# Fitting a helical minibinder to a Borrelia protein

A methionine on a target helix sits at the center of this binding site, with hydrophobic neighbors around it and charged residues at the rim. The target is a cytosolic protein from Borrelia, possibly a single domain of it, and the binder is a 72-residue minibinder that meets it with two helices. All structures and binding outcomes here are computed, not measured.

Target sequence: MSTRERLASMADRMIGRFREESYFRFYKGTYSHDDEFESPEINFDKNNYTQFVGIIIDISPQELVKINDSNIYDLENLSKLYTNAEINFEIKDRVSLEGSFFEIIKIDSSVGYKTLILRGLEWR

Starting binder: SPLERALAETRGYLRFVADAEAKVRREVKSRAKKRQALELLRKQRELAQVAERLLEEMIARERARRGGGPPQ

Here is the predicted structure of the unmutated complex.
Amino acid sequence: MSTRERLASMADRMIGRFREESYFRFYKGTYSHDDEFESPEINFDKNNYTQFVGIIIDISPQELVKINDSNIYDLENLSKLYTNAEINFEIKDRVSLEGSFFEIIKIDSSVGYKTLILRGLEWR
Amino acid sequence: SPLERALAETRGYLRFVADAEAKVRREVKSRAKKRQALELLRKQRELAQVAERLLEEMIARERARRGGGPPQ
């Protein structure tokens, strides 16, 4: 087994072992736009989602310092989600767990899984 | 116990990743490829460290629930 295959296998095992009991829901944003001069608006449908598994961890103050790059303005209410789901996540798409909603603000890929940085979101 | 075996497995994997990191530092000559490989291994180590922390907490909680005495 190659090093890369072993890394992917272990990531898959760790996520499967420690996944949250509840499923996450992924909401893909769709774009619409009524004015040629405006940026497209992103819309979401709470009834249109894909379920997936993952591990969610609150981000410690020490980790916040490490992940604070120029694209993250508010370091409060951030979480990190580890998942091996074969979903095409994009920044600004939404995720939920047990009635809590999040916006994806950063995506990092590794061998056999992705890491998402999530910001808490009120979605009415 | 199943939790202690899982912790040992996780720690063995952390050593495997550390060994892989050392090998990359020694053997990969391209700075760009070295950086990319080390970044991927760092992410793998990060996930394993999350698993290790969760297991340590679960073991500690189990010992407290059983009324286990203070360690030696």

Each mutant is built on and compared with the current lead, which changes only when a mutant ranks better. Mutated residues always belong to the binder, and the partners they touch belong to the target.

## The helical face around target Met10 and Met14

Q: Binder Ala48, on helix 2, rests against target Met14. What does Ala48 to Val do?

A: The mutant ranks better and becomes the current lead. Val48 only grazes Met10 and Met14, while binder Thr10 gains contact with Met14, so the benefit may come from small adjustments across the interface.

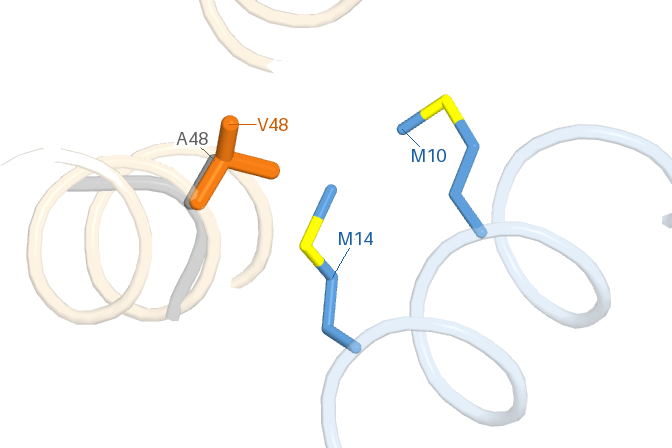
Ala48 to Val beside Met10 and Met14, with the old side chain gray, the new one orange and target residues blue. In every panel, a dashed line is a polar contact in that particular model; the discussion ignores those that don't recur across predictions.

Q: On helix 1, Phe16 lies against target Arg6, Leu7 and Met10. How does Phe16 to Trp fare?

A: Predicted affinity is essentially unchanged, and Phe16 stays. The larger ring touches the same residues, apparently finding nothing extra to hold in this setting.

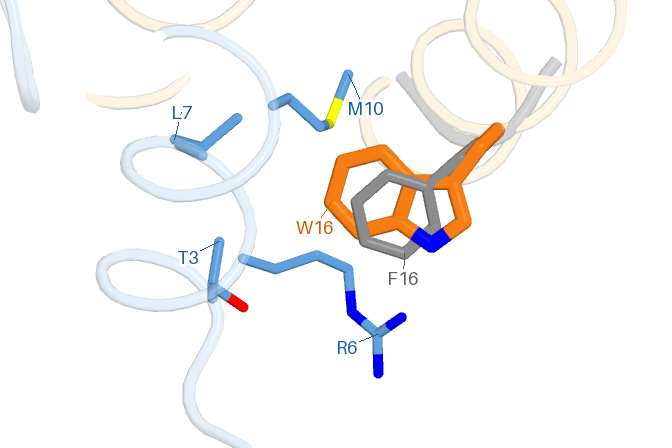
Phe16 to Trp, with target Thr3, Arg6, Leu7 and Met10.

Q: Tyr13 touches target Met10 and Met14 and hydrogen-bonds to Arg13. What follows from Tyr13 to Asn?

A: Predicted affinity increases, and the mutation is kept. Asn13 retains only the Met10 contact, so its own contacts do not explain the gain. A smaller polar residue may simply fit more easily here.

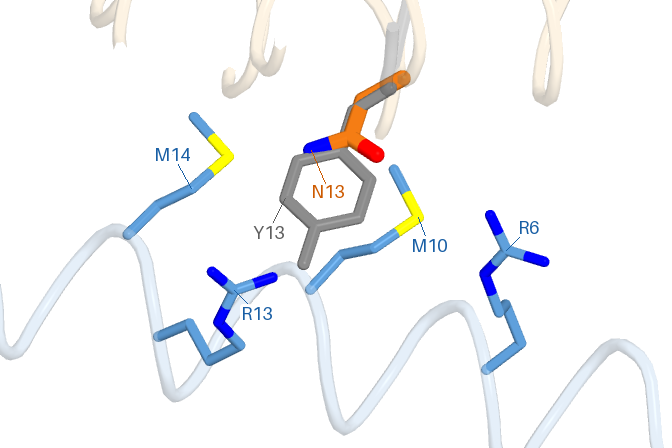
Tyr13 to Asn, with target Arg6, Met10, Arg13 and Met14.

Q: Ala51 faces target Met14 and Phe18. What about Ala51 to Val?

A: This mutant ranks better, and Val51 joins the current lead. Its partners are the same, but the added methyl groups probably fill the hydrophobic space between them more completely.

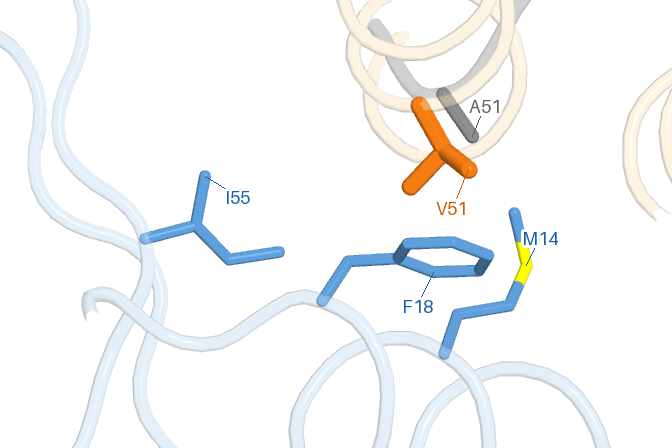
Ala51 to Val, with target Met14, Phe18 and Ile55.

Q: With Asn13 and Val51 in place, Phe16 touches target Arg6 and Leu7. What does Phe16 to Trp do here?

A: Predicted affinity increases, and Trp16 is carried forward. It covers Arg6 and Leu7 and also reaches Met10, which phenylalanine no longer touches in this background. That may be why a previously neutral mutation now helps.

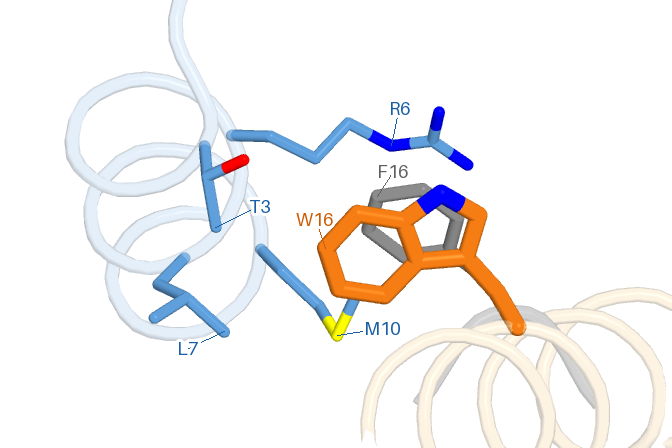
Phe16 to Trp beside target Thr3, Arg6, Leu7 and Met10.

## Binder helix 2 between the target's helix and strands

Q: Leu40 touches target Val111, while Gln44 lies against Leu7 and Met10 and hydrogen-bonds to the Leu7 backbone. What happens with Leu40 to Asp plus Gln44 to Gly?

A: The pair ranks better, and both mutations are kept. Asp40 holds on to Val111 and adds a salt bridge to Arg4, while Gly44 just brushes Leu7 and Tyr113. Binder Trp16 and Leu41 also reach target Thr3. The charge pair may help, as may the room glycine leaves, but their effects cannot be separated.

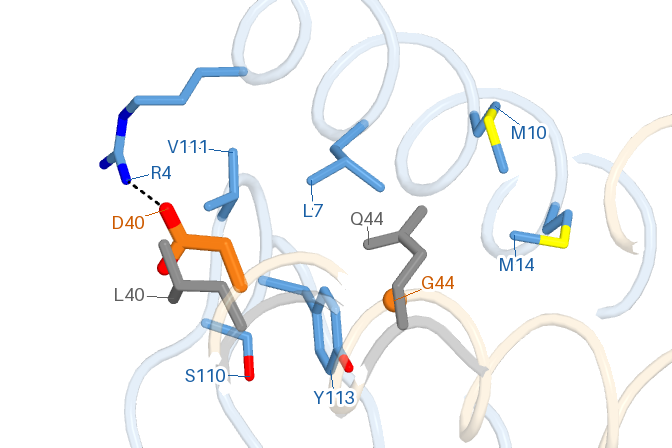
Leu40 to Asp and Gln44 to Gly, with target Arg4, Leu7, Met10, Val111 and Tyr113.

Q: Glu46 pairs with target Lys80 and hydrogen-bonds to Tyr82, near the like-charged Glu63. Leu47 nestles among Ala11, Met14, Ile15, Tyr82 and Tyr113. What comes of Glu46 to Pro with Leu47 to Lys?

A: The mutant ranks far worse. The binder shifts on the target, leaving Pro46 against Val111 and Lys47 against Ala8 and Tyr113. Proline tends to disrupt helices and lysine is costly to bury in a hydrophobic pocket, so either could be responsible.

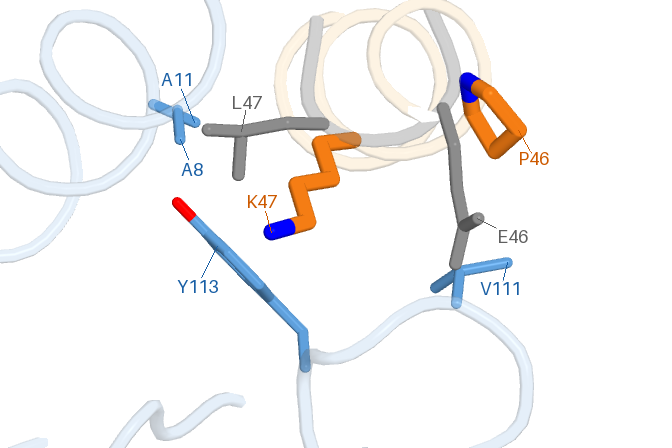
Glu46 to Pro and Leu47 to Lys, with the old binder laid onto the new pose beside target Ala8, Ala11, Val111 and Tyr113.

Q: Arg53 makes glancing contact with target Ile57. How does Arg53 to Ile compare?

A: It ranks about the same and is not kept. Ile53 has no consistent partner, suggesting that this position contributes little to the interface.

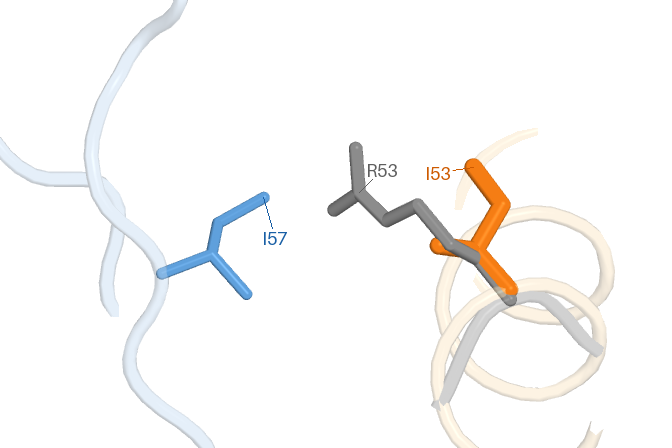
Arg53 to Ile near target Ile57.

Q: Asp40 pairs with target Arg4 and touches Val111, and Leu55 leans on Phe18. What is the effect of Asp40 to Asn with Leu55 to Tyr?

A: Predicted affinity decreases sharply. Asn40 keeps Val111 but loses the salt bridge, and Tyr55 still meets Phe18. The bridge from binder Glu46 to target Lys80 also disappears. Lost charge pairing is a plausible cause, though the bulkier tyrosine may contribute.

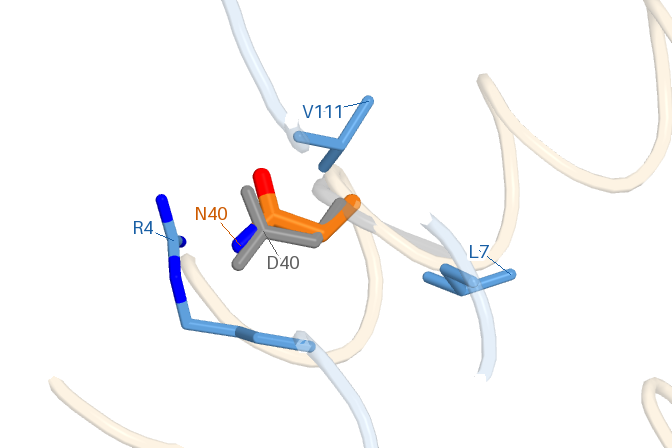
Asp40 to Asn, with target Arg4, Leu7 and Val111.

## Both binder helices around target Met10

Q: Trp16 spans target Thr3, Arg6, Leu7 and Met10. Where does Trp16 to Ser rank?

A: It ranks far worse. Ser16 makes no lasting contact, and the salt bridge from binder Glu9 to target Arg13 is lost too. Serine is probably much too small to cover the surface under the ring.

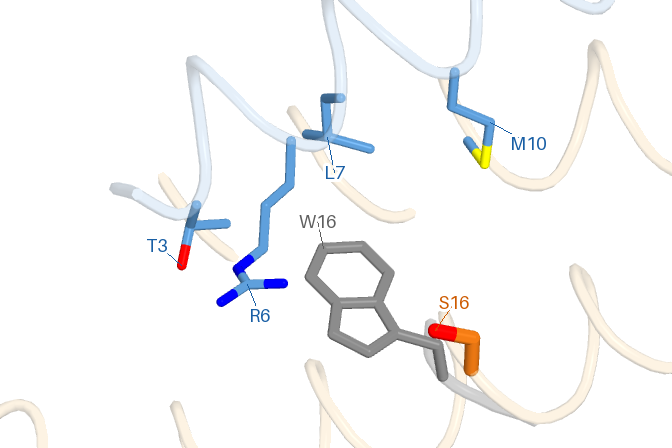
Trp16 to Ser, with target Thr3, Arg6, Leu7 and Met10.

Q: Asn13 touches target Met10. Does Asn13 to His change the ranking?

A: Hardly at all, so Asn13 stays. His13 also touches Met10 and seems an acceptable polar substitute, even though binder Glu9 loses its bridge to Arg13.

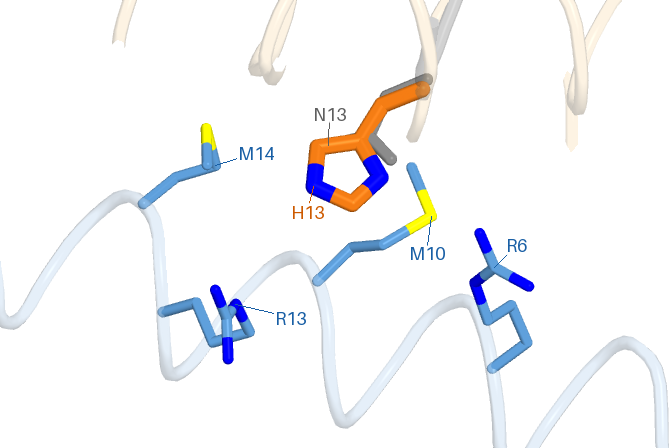
Asn13 to His, with target Arg6, Met10, Arg13 and Met14.

Q: Val48 now rests on target Met14. What happens when Val48 to Ala restores the starting residue?

A: Predicted affinity holds about steady, and the current lead keeps valine. Ala48 reaches Met14 as well. Valine's earlier advantage appears to depend on the surrounding residues, several of which have since changed.

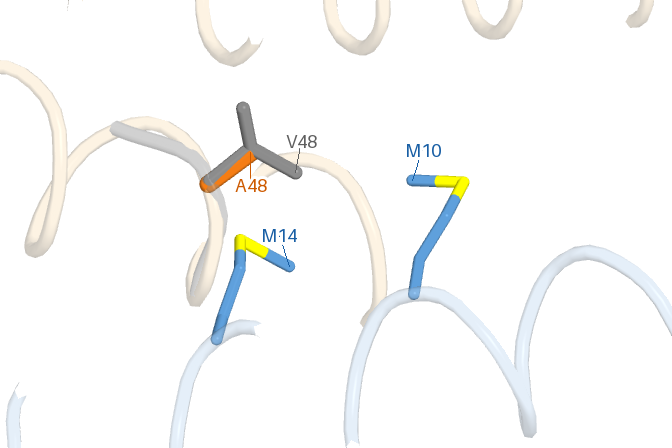
Val48 to Ala, with target Met10 and Met14.

## The polar rim and the hydrophobic center

Q: Asp40 contacts target Arg4 and Val111. Lys43 forms a salt bridge with Asp108, touches Ser110 and makes backbone-mediated hydrogen bonds with Ser109 and Tyr113. How does Asp40 to Phe with Lys43 to His fare?

A: There is a large decrease in predicted affinity. Phe40 lies against Arg4 and Val111, and His43 against Asp108 and Ser110, but both salt bridges and the Ser109 bond are gone. Contact alone seems a poor replacement for complementary charge, although neither mutation is tested separately.

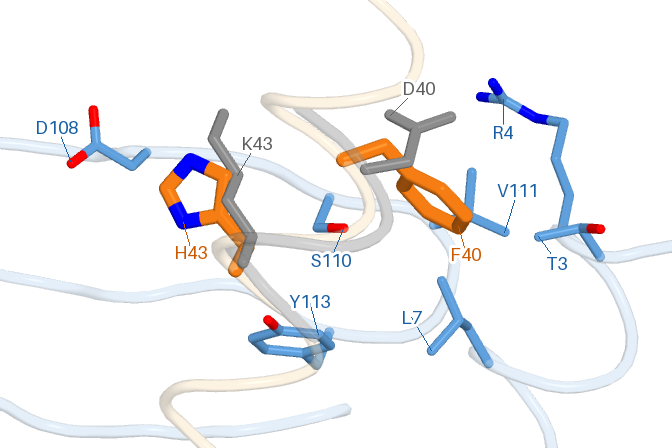
Asp40 to Phe and Lys43 to His, with target Arg4, Asp108, Ser110, Val111 and Tyr113.

Q: What does Asn13 to Ile do, given that asparagine contacts target Met10?

A: The mutant ranks worse. Ile13 still meets Met10, but the binder loses its salt bridges to target Arg13 and Asp108, and Trp16 slips off Thr3. With asparagine and histidine level, and asparagine ahead of both tyrosine and isoleucine, this position seems to prefer modestly sized polar residues.

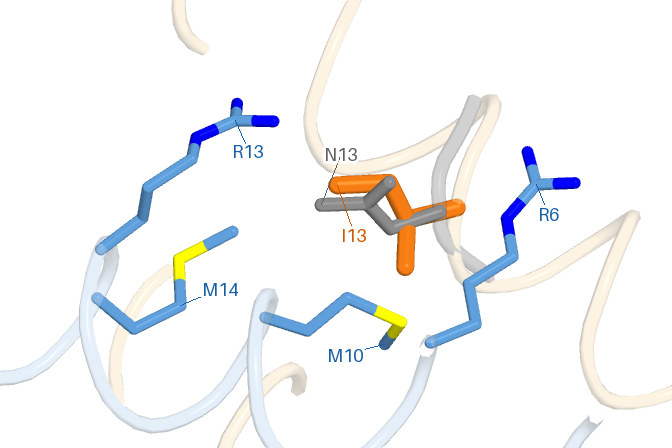
Asn13 to Ile, with target Arg6, Met10, Arg13 and Met14.

Q: Asp40 bridges to target Arg4 and rests on Val111. What about Asp40 to Glu?

A: The two rank about equally, and Asp40 remains. Glu40 preserves both interactions, suggesting that negative charge matters more here than side-chain length.

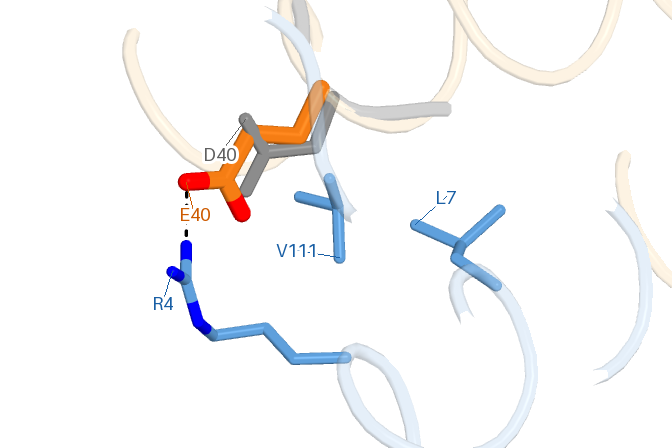
Asp40 to Glu, with target Arg4, Leu7 and Val111.

Q: Leu41 touches target Thr3 and Leu7. What is the result of Leu41 to Ile?

A: Predicted affinity barely moves, so Leu41 stays. Ile41 keeps Thr3 but gives up Leu7, a contact that appears dispensable at this position.

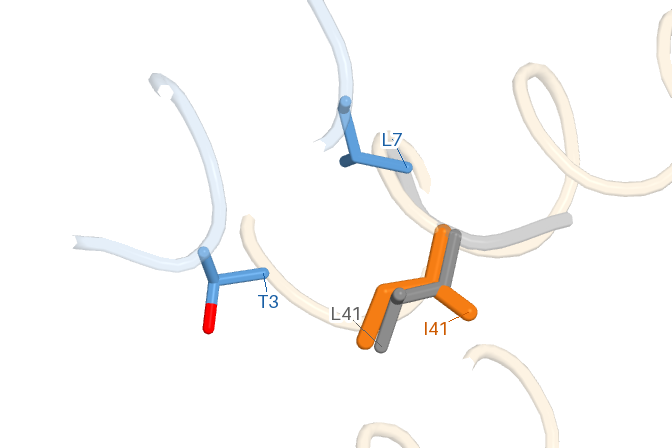
Leu41 to Ile, with target Thr3 and Leu7.

Q: How does Trp16 to Val fare, replacing the ring that lies over target Thr3, Arg6, Leu7 and Met10?

A: It ranks far worse. Val16 only skims Arg6 and Met10. Together with the serine mutant, this suggests that the position needs a broad side chain and that hydrophobicity alone is not enough.

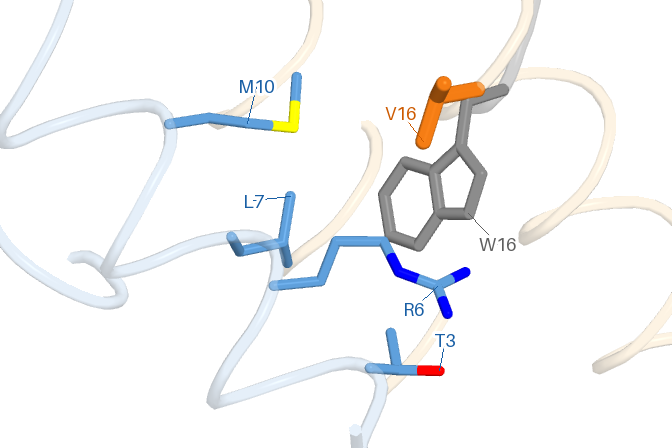
Trp16 to Val, with target Thr3, Arg6, Leu7 and Met10.

Q: Asp40 contacts target Arg4 and Val111, and Leu47 sits among Ala11, Met14, Ile15, Tyr82 and Tyr113. What follows from Asp40 to Gln with Leu47 to Val?

A: Predicted affinity decreases steeply. Gln40 touches Arg4 without a salt bridge, and the shorter Val47 no longer reaches Met14 or Ile15. The missing charge, an underfilled pocket or both could account for the drop.

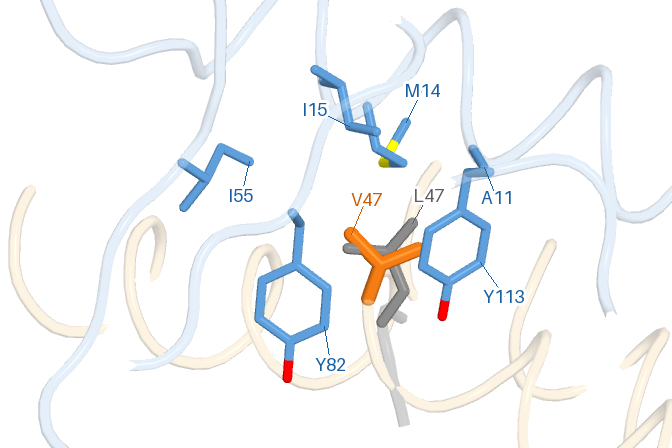
Leu47 to Val, with target Ala11, Met14, Ile15, Ile55, Tyr82 and Tyr113.

Q: Val48 contacts target Met14. Where does Val48 to Ile rank?

A: It comes out about level with the current lead and is not kept. Ile48 touches Met10 as well as Met14 with no evident benefit, so this position seems tolerant of size.

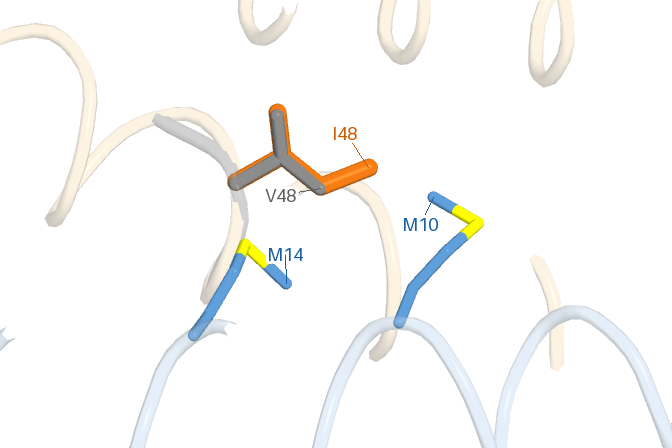
Val48 to Ile, with target Met10 and Met14.

## The whole interface

The best design is the current lead established by Leu40 to Asp and Gln44 to Gly. It also carries Tyr13 to Asn, Phe16 to Trp, Ala48 to Val and Ala51 to Val. It ranks far better than the starting binder, and its interface is predicted with confidence.

Final binder: SPLERALAETRGNLRWVADAEAKVRREVKSRAKKRQALEDLRKGRELVQVVERLLEEMIARERARRGGGPPQ

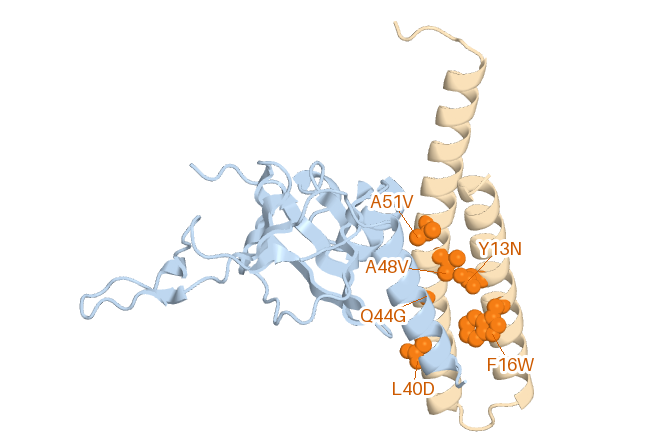
The final complex, with the target pale blue, the binder pale orange and side chains that differ from the start as orange spheres.

Against this target, the predictions favor a hydrophobic center flanked by complementary charges. On binder helix 1, they favor a large aromatic at position 16, where tryptophan covers target Thr3, Arg6, Leu7 and Met10, and a modest polar residue at 13. On helix 2, Leu47 fills the pocket bounded by target Met14, Tyr82 and Tyr113, and valine is preferred to alanine at 51, against Met14 and Phe18.

At the rim, the best-ranked designs pair Asp or Glu at binder position 40 with target Arg4, Lys43 with target Asp108, and Glu46 with target Lys80, and they have glycine at 44. The case for these residues and for Leu47 rests on double mutants, so their individual shares are uncertain. Binder positions 41, 48 and 53 tolerate the substitutions tried in the final background.

The predictions argue against small side chains at 16 and isoleucine at 13. With less certainty about each cause, they also argue against removing the charge at 40 or 43, placing proline at 46 or tyrosine at 55, and putting a charged or shorter residue at 47.